# Fitting a minibinder to a cyanophage baseplate plug domain

The target is a Silvanigrellales protein containing a cyanophage baseplate Pam3 plug gp18 domain, and the sequence used here may cover just one domain of it.

Target sequence: MALFEIPLLKSKYYEFSIPLDGTVFNFEFCWNERSERFFISLYDSEKNLIISSVPAVIKIPLFYGIKEKKLPNGKLFFIDTTNSLKKYIFQDFGTKIKLFYEGKG

The site lies mainly near the target's N-terminus, where strand residues such as Phe4, Glu5 and Tyr13 to Pro19 flank a loop running from Ile6 to Ser11.

The starting minibinder, 70 residues long: GKATFTVREFPPDENGKLRKLAELEIEYEADENGVMPPSVVKIVRDLAYKLKEEALKEFGKPNKLKVTLN

Computed backbone of the complex, before any changes:
């Protein structure tokens, strides 16, 4: 069982590819100014869409309850490392809020 | 392992395009579980931020950086 941090960037829009349990996934992060939320889209290694525009929520696994076989086998979740936030703002991501992947390996 | 990070200008330009500001490619030695070490996570975060800052100052050219960590 492995738990590791996936780096979050100080940008309102960014993409990255990273291996999770040996399989490469492509993430797209977009900050929505109107709703004041990050939305995450996930693509497979060939950049085919797996799931689009999932809102970032603290503590709850990002894809909780979603039946999609192409999702990573482990759990992705955002953690408020200060344990004090009631509502996040853009500046909290990458500082107070960090993204973790809990893999099976 | 290998991870790539791409930072784009936001909001979109007048043509609706998200211009690339920075691209970071990191090759690193994964641990026995295939996990990115915490030191690599810190380096990625710090470098991506610096590349974005420099790109915003320089107009028109995205900053690209490839780093190999052993």
């Amino acid at each position: 069982m492995a738990l590791f941090e996936i780096p979050l960037l100080k940008s309102k829009y960014y993409e990255f590819s990273i291996p999770l349990d040996g399989t490469v996934f492509n993430f797209e992060f977009c900050w929505n100014e109107r709703s004041e939320r990050f939305f995450i889209s996930l693509y497979d290694s060939e950049k085919n869409l797996i799931i689009s525009s999932v809102p970032a929520v603290i503590k709850i696994p990002l894809f909780y309850g979603i039946k999609e076989k192409k999702l990573p086998n482990g759990k992705l979740f955002f953690i408020d490392t200060t344990n004090s936030l009631k509502k996040y703002i853009f500046q909290d991501f990458g500082t107070k809020i960090k993204l973790f992947y809990e893999g099976k390996g | 392992g290998k991870a790539t990070f791409t930072v784009r200008e936001f909001p979109p330009d007048e043509n609706g395009k998200l211009r690339k500001l920075a691209e970071l490619e990191i090759e690193y030695e994964a641990d026995e579980n295939g996990v990115m070490p915490p030191s690599v996570v810190k380096i990625v975060r710090d470098l991506a931020y610096k590349l974005k800052e420099e790109a915003l100052k320089e107009f028109g050219k995205p900053n690209k950086l490839k780093v190999t960590l052993n």

Nothing here is measured in a lab: the structures are predicted, and every effect is judged by computation. Each variant is built on the running best and compared with it. Mutations always refer to the binder.

## 1. R8K

Problem: Can lysine replace arginine in the binder's first strand?

Solution: The predicted effect of R8K is negative. Both side chains are positively charged, and neither design docks reliably in the model, so contacts offer no explanation.

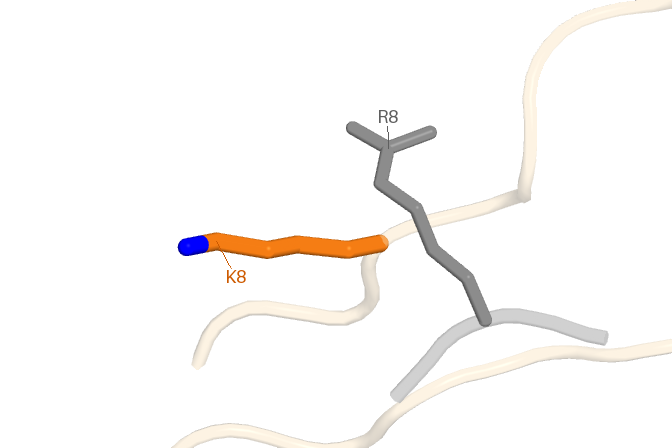
R8K with the old binder overlaid on the new pose, old side chain gray and new orange; target residues, blue in these close-ups, are too distant to appear. Here and below, any dashes link polar atoms that lie close in one sampled model; the description keeps to bonds found in a majority of the models.

## 2. F5M

Problem: What if the first strand's Phe5 becomes methionine?

Solution: Computed binding goes down with F5M. A flexible hydrophobic chain replaces a rigid ring, and the binder's placement stays uncertain.

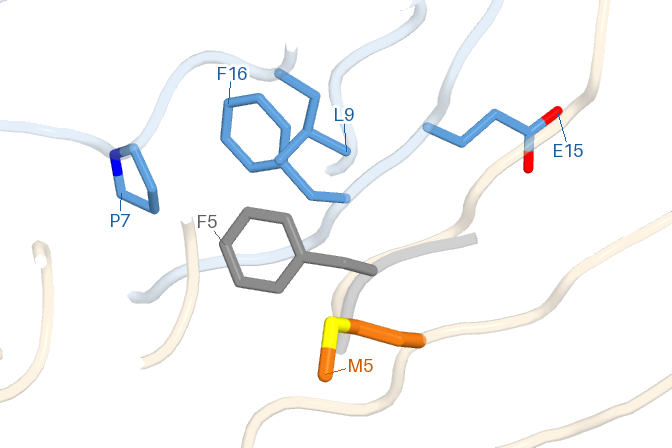
F5M with target Pro7, Leu9, Glu15 and Phe16.

## 3. F5H

Problem: Does histidine suit the same position?

Solution: F5H is disfavored by the calculation. Histidine offers a smaller, more polar ring, but there is no trustworthy complex in which to examine it.

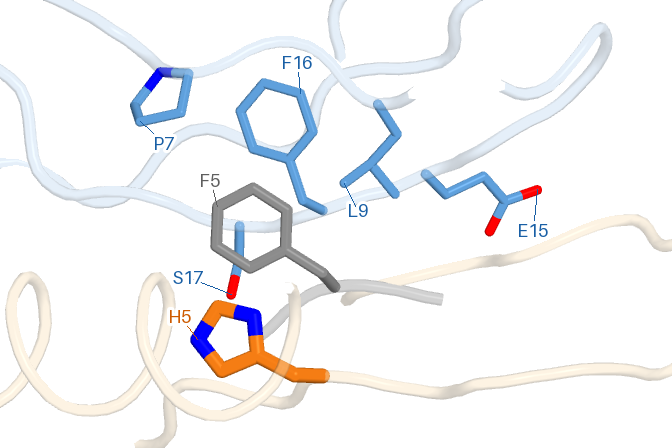
F5H with target Pro7, Leu9, Glu15, Phe16 and Ser17.

## 4. F5W

Problem: How does a larger ring fare there?

Solution: F5W leaves predicted binding about the same. Tryptophan preserves a broad aromatic face, but the docking remains unresolved and Phe5 stays.

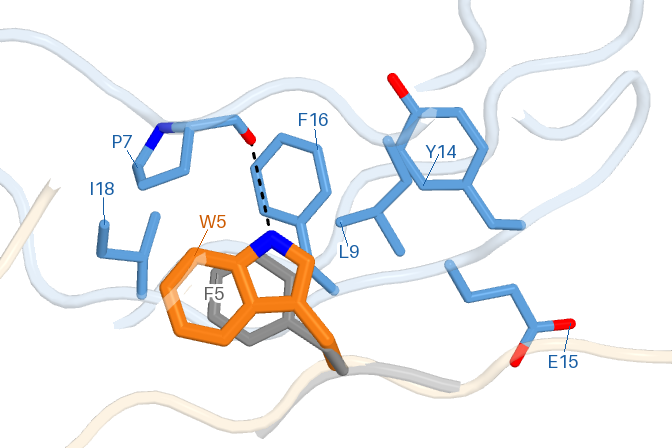
F5W with target Pro7, Leu9, Tyr14, Glu15, Phe16 and Ile18.

## 5. A3Q+V41E

Problem: What do glutamine in the first strand and glutamate in the helix do together?

Solution: A3Q+V41E is predicted to impair binding. Both replace small nonpolar side chains with longer polar ones, and their effects cannot be separated or tied to a dependable pose.

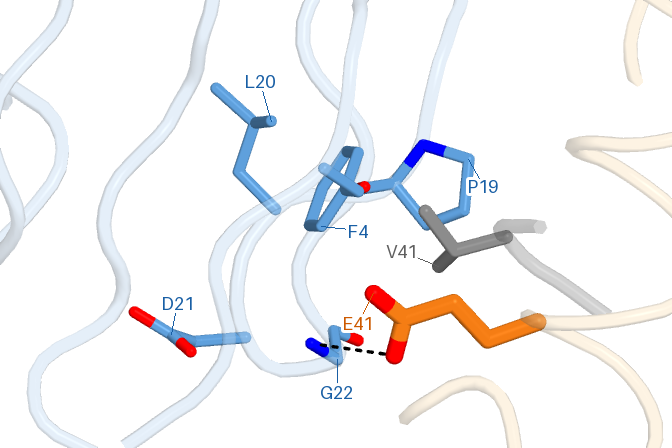
V41E with target Phe4, Pro19, Leu20, Asp21 and Gly22, the old binder overlaid on the new pose.

## 6. F5L

Problem: Can leucine stand in for Phe5?

Solution: The F5L variant is predicted to bind more weakly, again without a settled pose. Only tryptophan has matched phenylalanine, which suggests that this position prefers a large, hydrophobic aromatic ring.

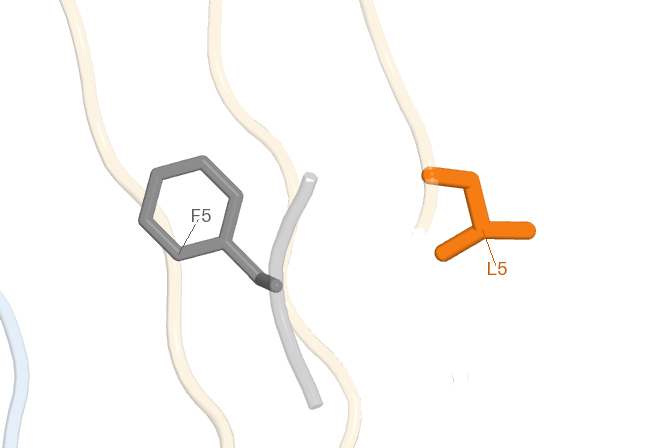
F5L with the old binder overlaid on the new pose and no target residue in range.

## 7. T4V+N33S

Problem: What about valine in the first strand plus serine in a loop?

Solution: The calculation disfavors T4V+N33S. One mutation removes a hydroxyl and the other shortens a polar side chain. With docking still ambiguous, the cause is unclear.

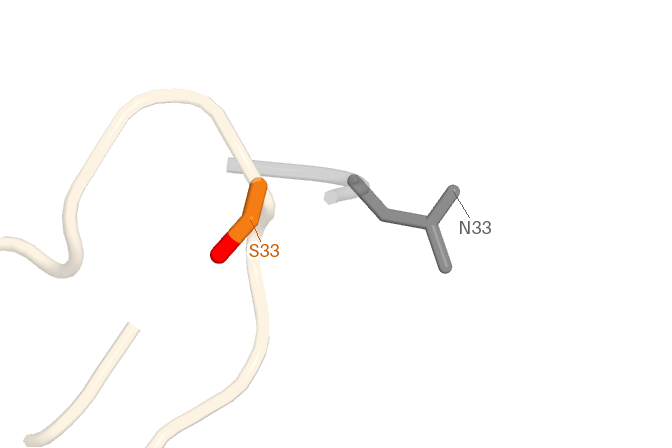
N33S with the old binder overlaid on the new pose and no target residue nearby.

## 8. F10M

Problem: Can methionine replace the first strand's other phenylalanine?

Solution: F10M has a negative predicted effect. An aromatic ring is lost, but no reliable interface shows why that might matter. The starting design remains the running best.

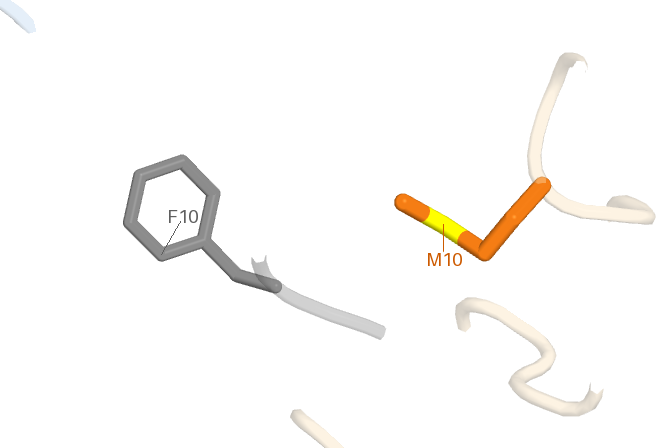
F10M with the old binder overlaid on the new pose and no target residue close enough to draw.

## 9. T4N

Problem: What happens with asparagine in place of Thr4?

Solution: T4N is predicted to improve binding and becomes the running best. For the first time, the model places the binder with confidence. Binder Asn4 pairs backbone to backbone with target Ser17, as neighboring β-strands do, and also hydrogen-bonds to it through its side chain. That amide may help fix the alignment of the two strands.

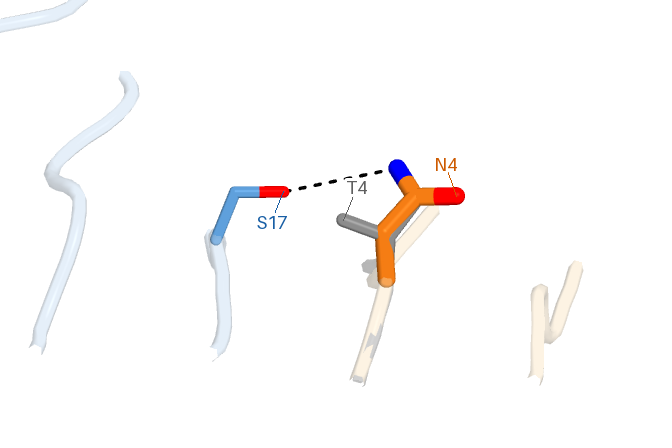
T4N with target Ser17.

## 10. F5M

Problem: How does methionine at position 5 behave with Asn4 present?

Solution: Computed binding drops sharply with F5M. Binder Phe5 rests against target Pro7, Leu9 and Phe16, whereas the methionine variant loses its defined pose. This hydrophobic patch probably needs a broad ring, consistent with the earlier substitutions.

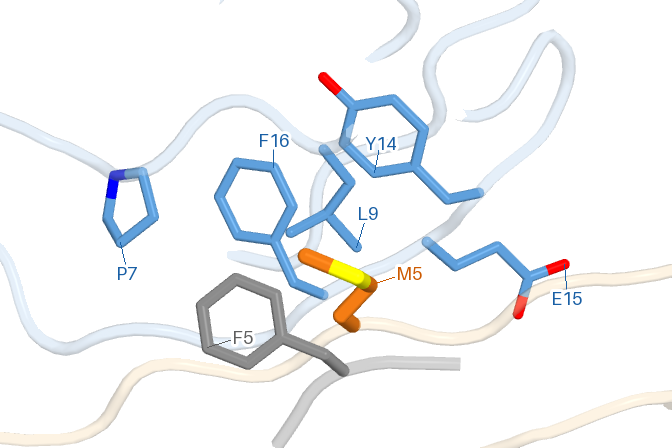
F5M overlaid on the earlier design's pose, with target Pro7, Leu9, Tyr14, Glu15 and Phe16.

## 11. F5M+E9D

Problem: What if that methionine comes with a shorter acid at position 9?

Solution: F5M+E9D is strongly disfavored by the calculation. Binder Glu9 has no consistent target contact to lose, while Phe5 gives up its hydrophobic patch, and the docking becomes uncertain. F5M alone already produces such a drop, so this says little about aspartate.

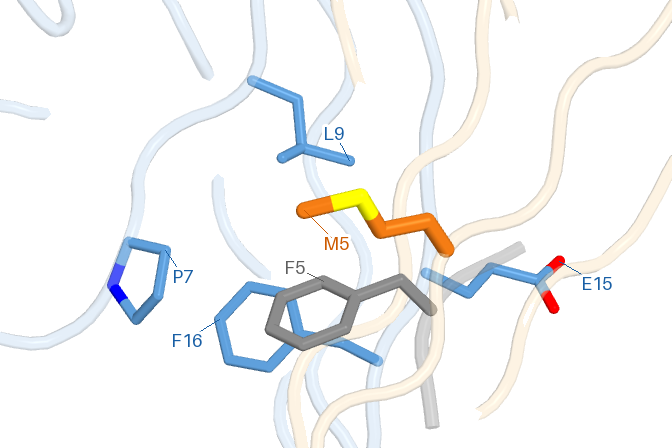
F5M from the double mutant, overlaid on the earlier design's pose, with target Pro7, Leu9, Glu15 and Phe16.

## 12. E9D

Problem: What does that aspartate do alone?

Solution: Computed binding goes up, and E9D joins the running best. Binder Asp9, one methylene shorter than glutamate, only grazes target Tyr13. Elsewhere, binder Thr6 now leans on target Glu15, while binder Ala3, Arg8 and Phe10 lose contact with target Ile18, Tyr13 and Cys30, respectively. The strand may sit more comfortably, but the contacts do not clearly explain the gain.

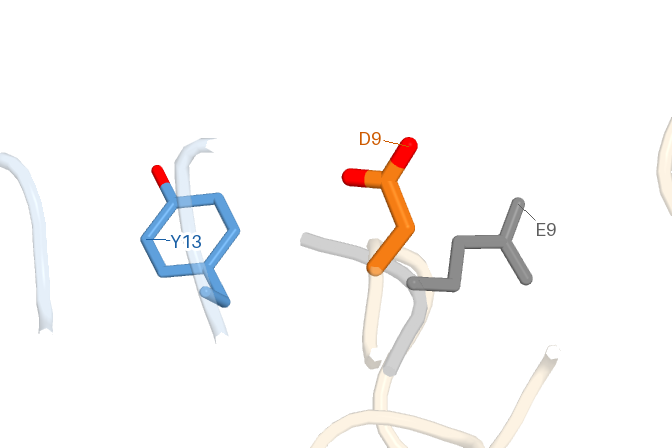
E9D with target Tyr13.

## 13. M36L

Problem: Can leucine replace Met36 in a binder loop?

Solution: The M36L variant is predicted to bind far more weakly. Binder Met36 lies against target Pro7, and with leucine the model no longer finds a convincing complex. Both residues are hydrophobic, so methionine's reach and unbranched shape are the likely difference.

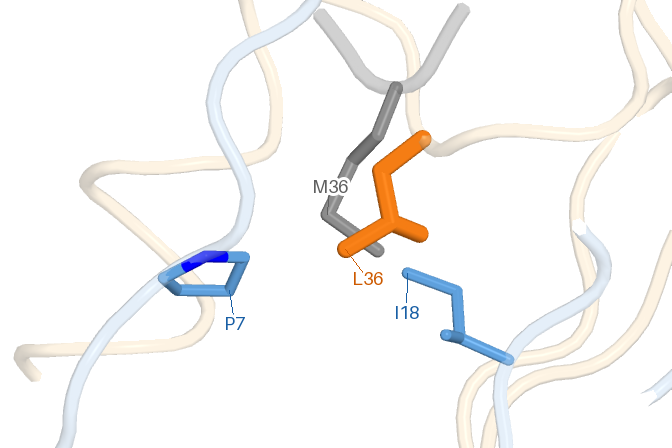
M36L with target Pro7 and Ile18.

## 14. P11I

Problem: What if the proline ending the first strand becomes isoleucine?

Solution: The predicted effect is positive, and P11I is carried forward. Neither side chain holds a steady target contact, yet the pose shifts. Binder Thr6 takes over backbone pairing with target Ser17, and Asn4 loses its bonds there. Binder Phe5 gains contact with target Ile18, and binder Val7 with target Leu9. Isoleucine suits strands better than proline does, which may allow this new alignment.

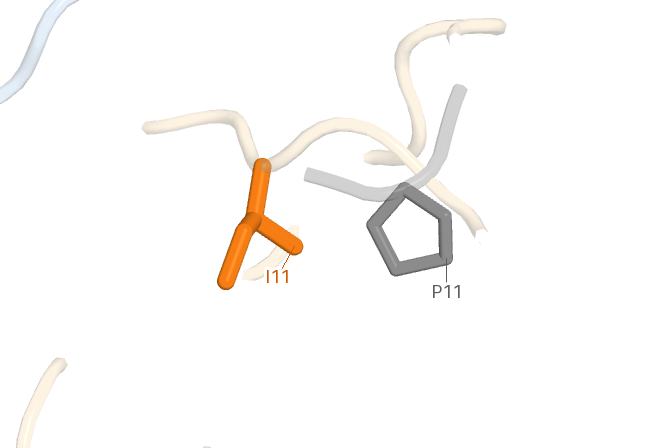
P11I with the old binder overlaid on the new pose and no target residue in range.

## 15. R8I

Problem: Is isoleucine an option at position 8?

Solution: R8I is predicted to impair binding severely. Binder Arg8 forms both a backbone hydrogen bond and a salt bridge with target Glu15, despite sitting near the positive target Lys47. With isoleucine, the pose becomes unreliable. In this design, the salt bridge seems to be an important anchor.

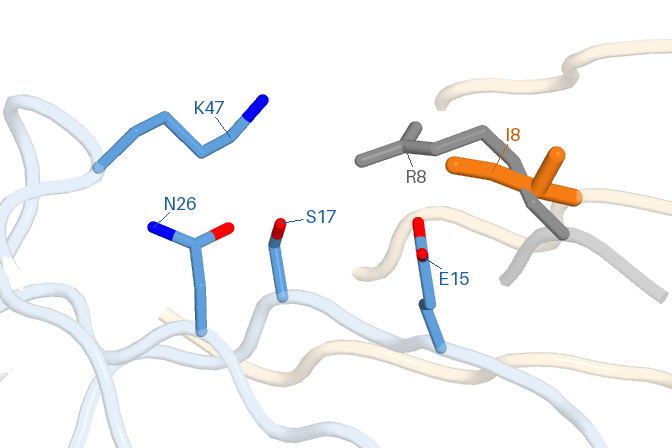
R8I overlaid on the earlier design's pose, with target Glu15, Ser17, Asn26 and Lys47.

## 16. F10Y+N63R

Problem: What do tyrosine in the first strand and arginine in the third do together?

Solution: F10Y+N63R is favored by the calculation, and both mutations enter the running best. Like Phe10, binder Tyr10 pairs with the backbone of target Tyr13 and nestles against Tyr13 and Glu15. It loses a backbone hydrogen bond to target Ser11 but adds a hydrogen bond to Glu15. Binder Arg8 now rests on that glutamate without a salt bridge, and binder Pro12 meets target Tyr13.

Position 63 makes no lasting target contact before or after. The tyrosine hydroxyl is a plausible source of the gain, but no variant isolates it.

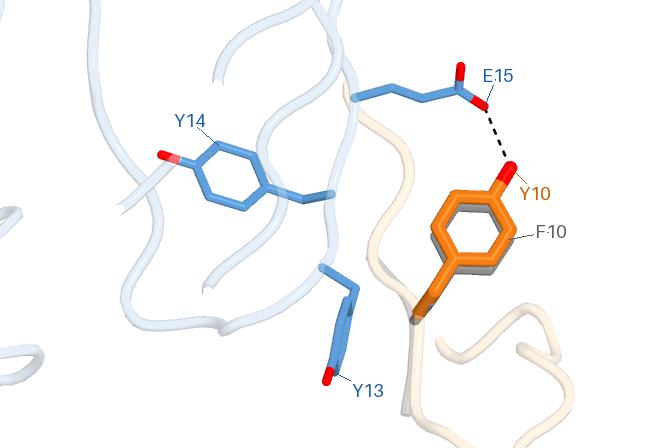
F10Y with target Tyr13, Tyr14 and Glu15.

## 17. L18F+Y28F

Problem: How do two phenylalanines in the binder's second strand fare?

Solution: L18F+Y28F has a large negative predicted effect. Binder Phe18 touches target Tyr13 as leucine does, while position 28 loses its faint contact with target Ile18 and Pro19. Binder Tyr10 regains the backbone bond to target Ser11, but binder Pro12, Val35 and Met36 separate from target Tyr13, Ala2 and Phe4, respectively. Both ends of the interface appear to loosen, though neither mutation can be singled out.

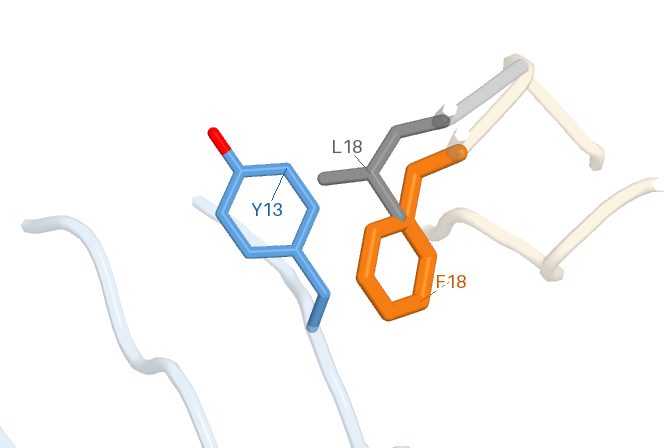
L18F with target Tyr13.

## 18. R8I

Problem: How does isoleucine at position 8 fare with Tyr10 and Arg63 present?

Solution: This time, R8I leaves computed binding essentially unchanged and is not kept. Binder Ile8 retains arginine's backbone bond and side-chain contact with target Glu15, and no longer puts a positive charge near target Lys47. The salt bridge is already gone and binder Tyr10 now hydrogen-bonds to Glu15, which may explain why arginine has become replaceable.

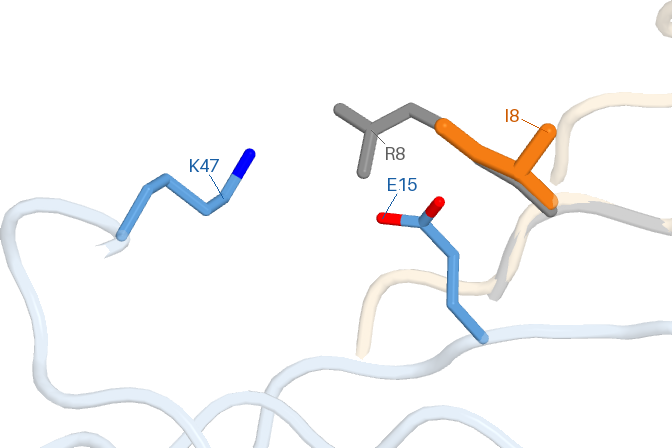
R8I with target Glu15 and Lys47.

## What this target wants

The overall best design is variant 16, carrying T4N+E9D+F10Y+P11I+N63R. It is predicted to bind far more tightly than the start, with a confidently modelled interface.

Final sequence: GKANFTVRDYIPDENGKLRKLAELEIEYEADENGVMPPSVVKIVRDLAYKLKEEALKEFGKPRKLKVTLN

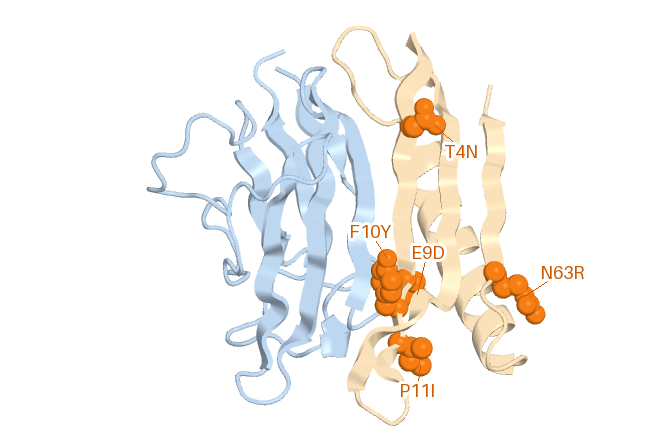
The final complex, with the target pale blue, the binder pale orange and side chains that differ from the start as orange spheres.

The predictions favor a binder strand that pairs with the target's strand: binder Thr6, Arg8 and Tyr10 make backbone bonds to target Ser17, Glu15 and Tyr13, respectively. They also favor a side-chain partner for target Glu15, apparently either arginine at binder position 8 or tyrosine at 10. Aspartate suits position 9, finally touching target Leu9 and hydrogen-bonding to target Ser11. Isoleucine is preferred to proline at 11, while Asn4 helps early but ends up without target contacts.

Hydrophobic packing supports this pairing. Binder position 5 calls for a large aromatic ring against target Pro7, Phe16 and Ile18, with binder Val7 covering target Leu9 and Phe16. Binder Val35 and Met36 cover target Phe4, with the methionine also reaching Pro7, and binder Pro12 and Leu18 meet target Tyr13.

From the binder's helix, Val41 and Val44 lie on target Pro7, and Ala48 on target Leu9. Binder Arg45 forms a salt bridge with target Glu5, and binder Lys52 bonds to the backbone of target Lys10. These helix roles are modelled but not individually tested.

The calculations argue against methionine, leucine or histidine at binder position 5, leucine at 36, the L18F+Y28F pair, and removing Arg8 while it supplies the salt bridge to target Glu15.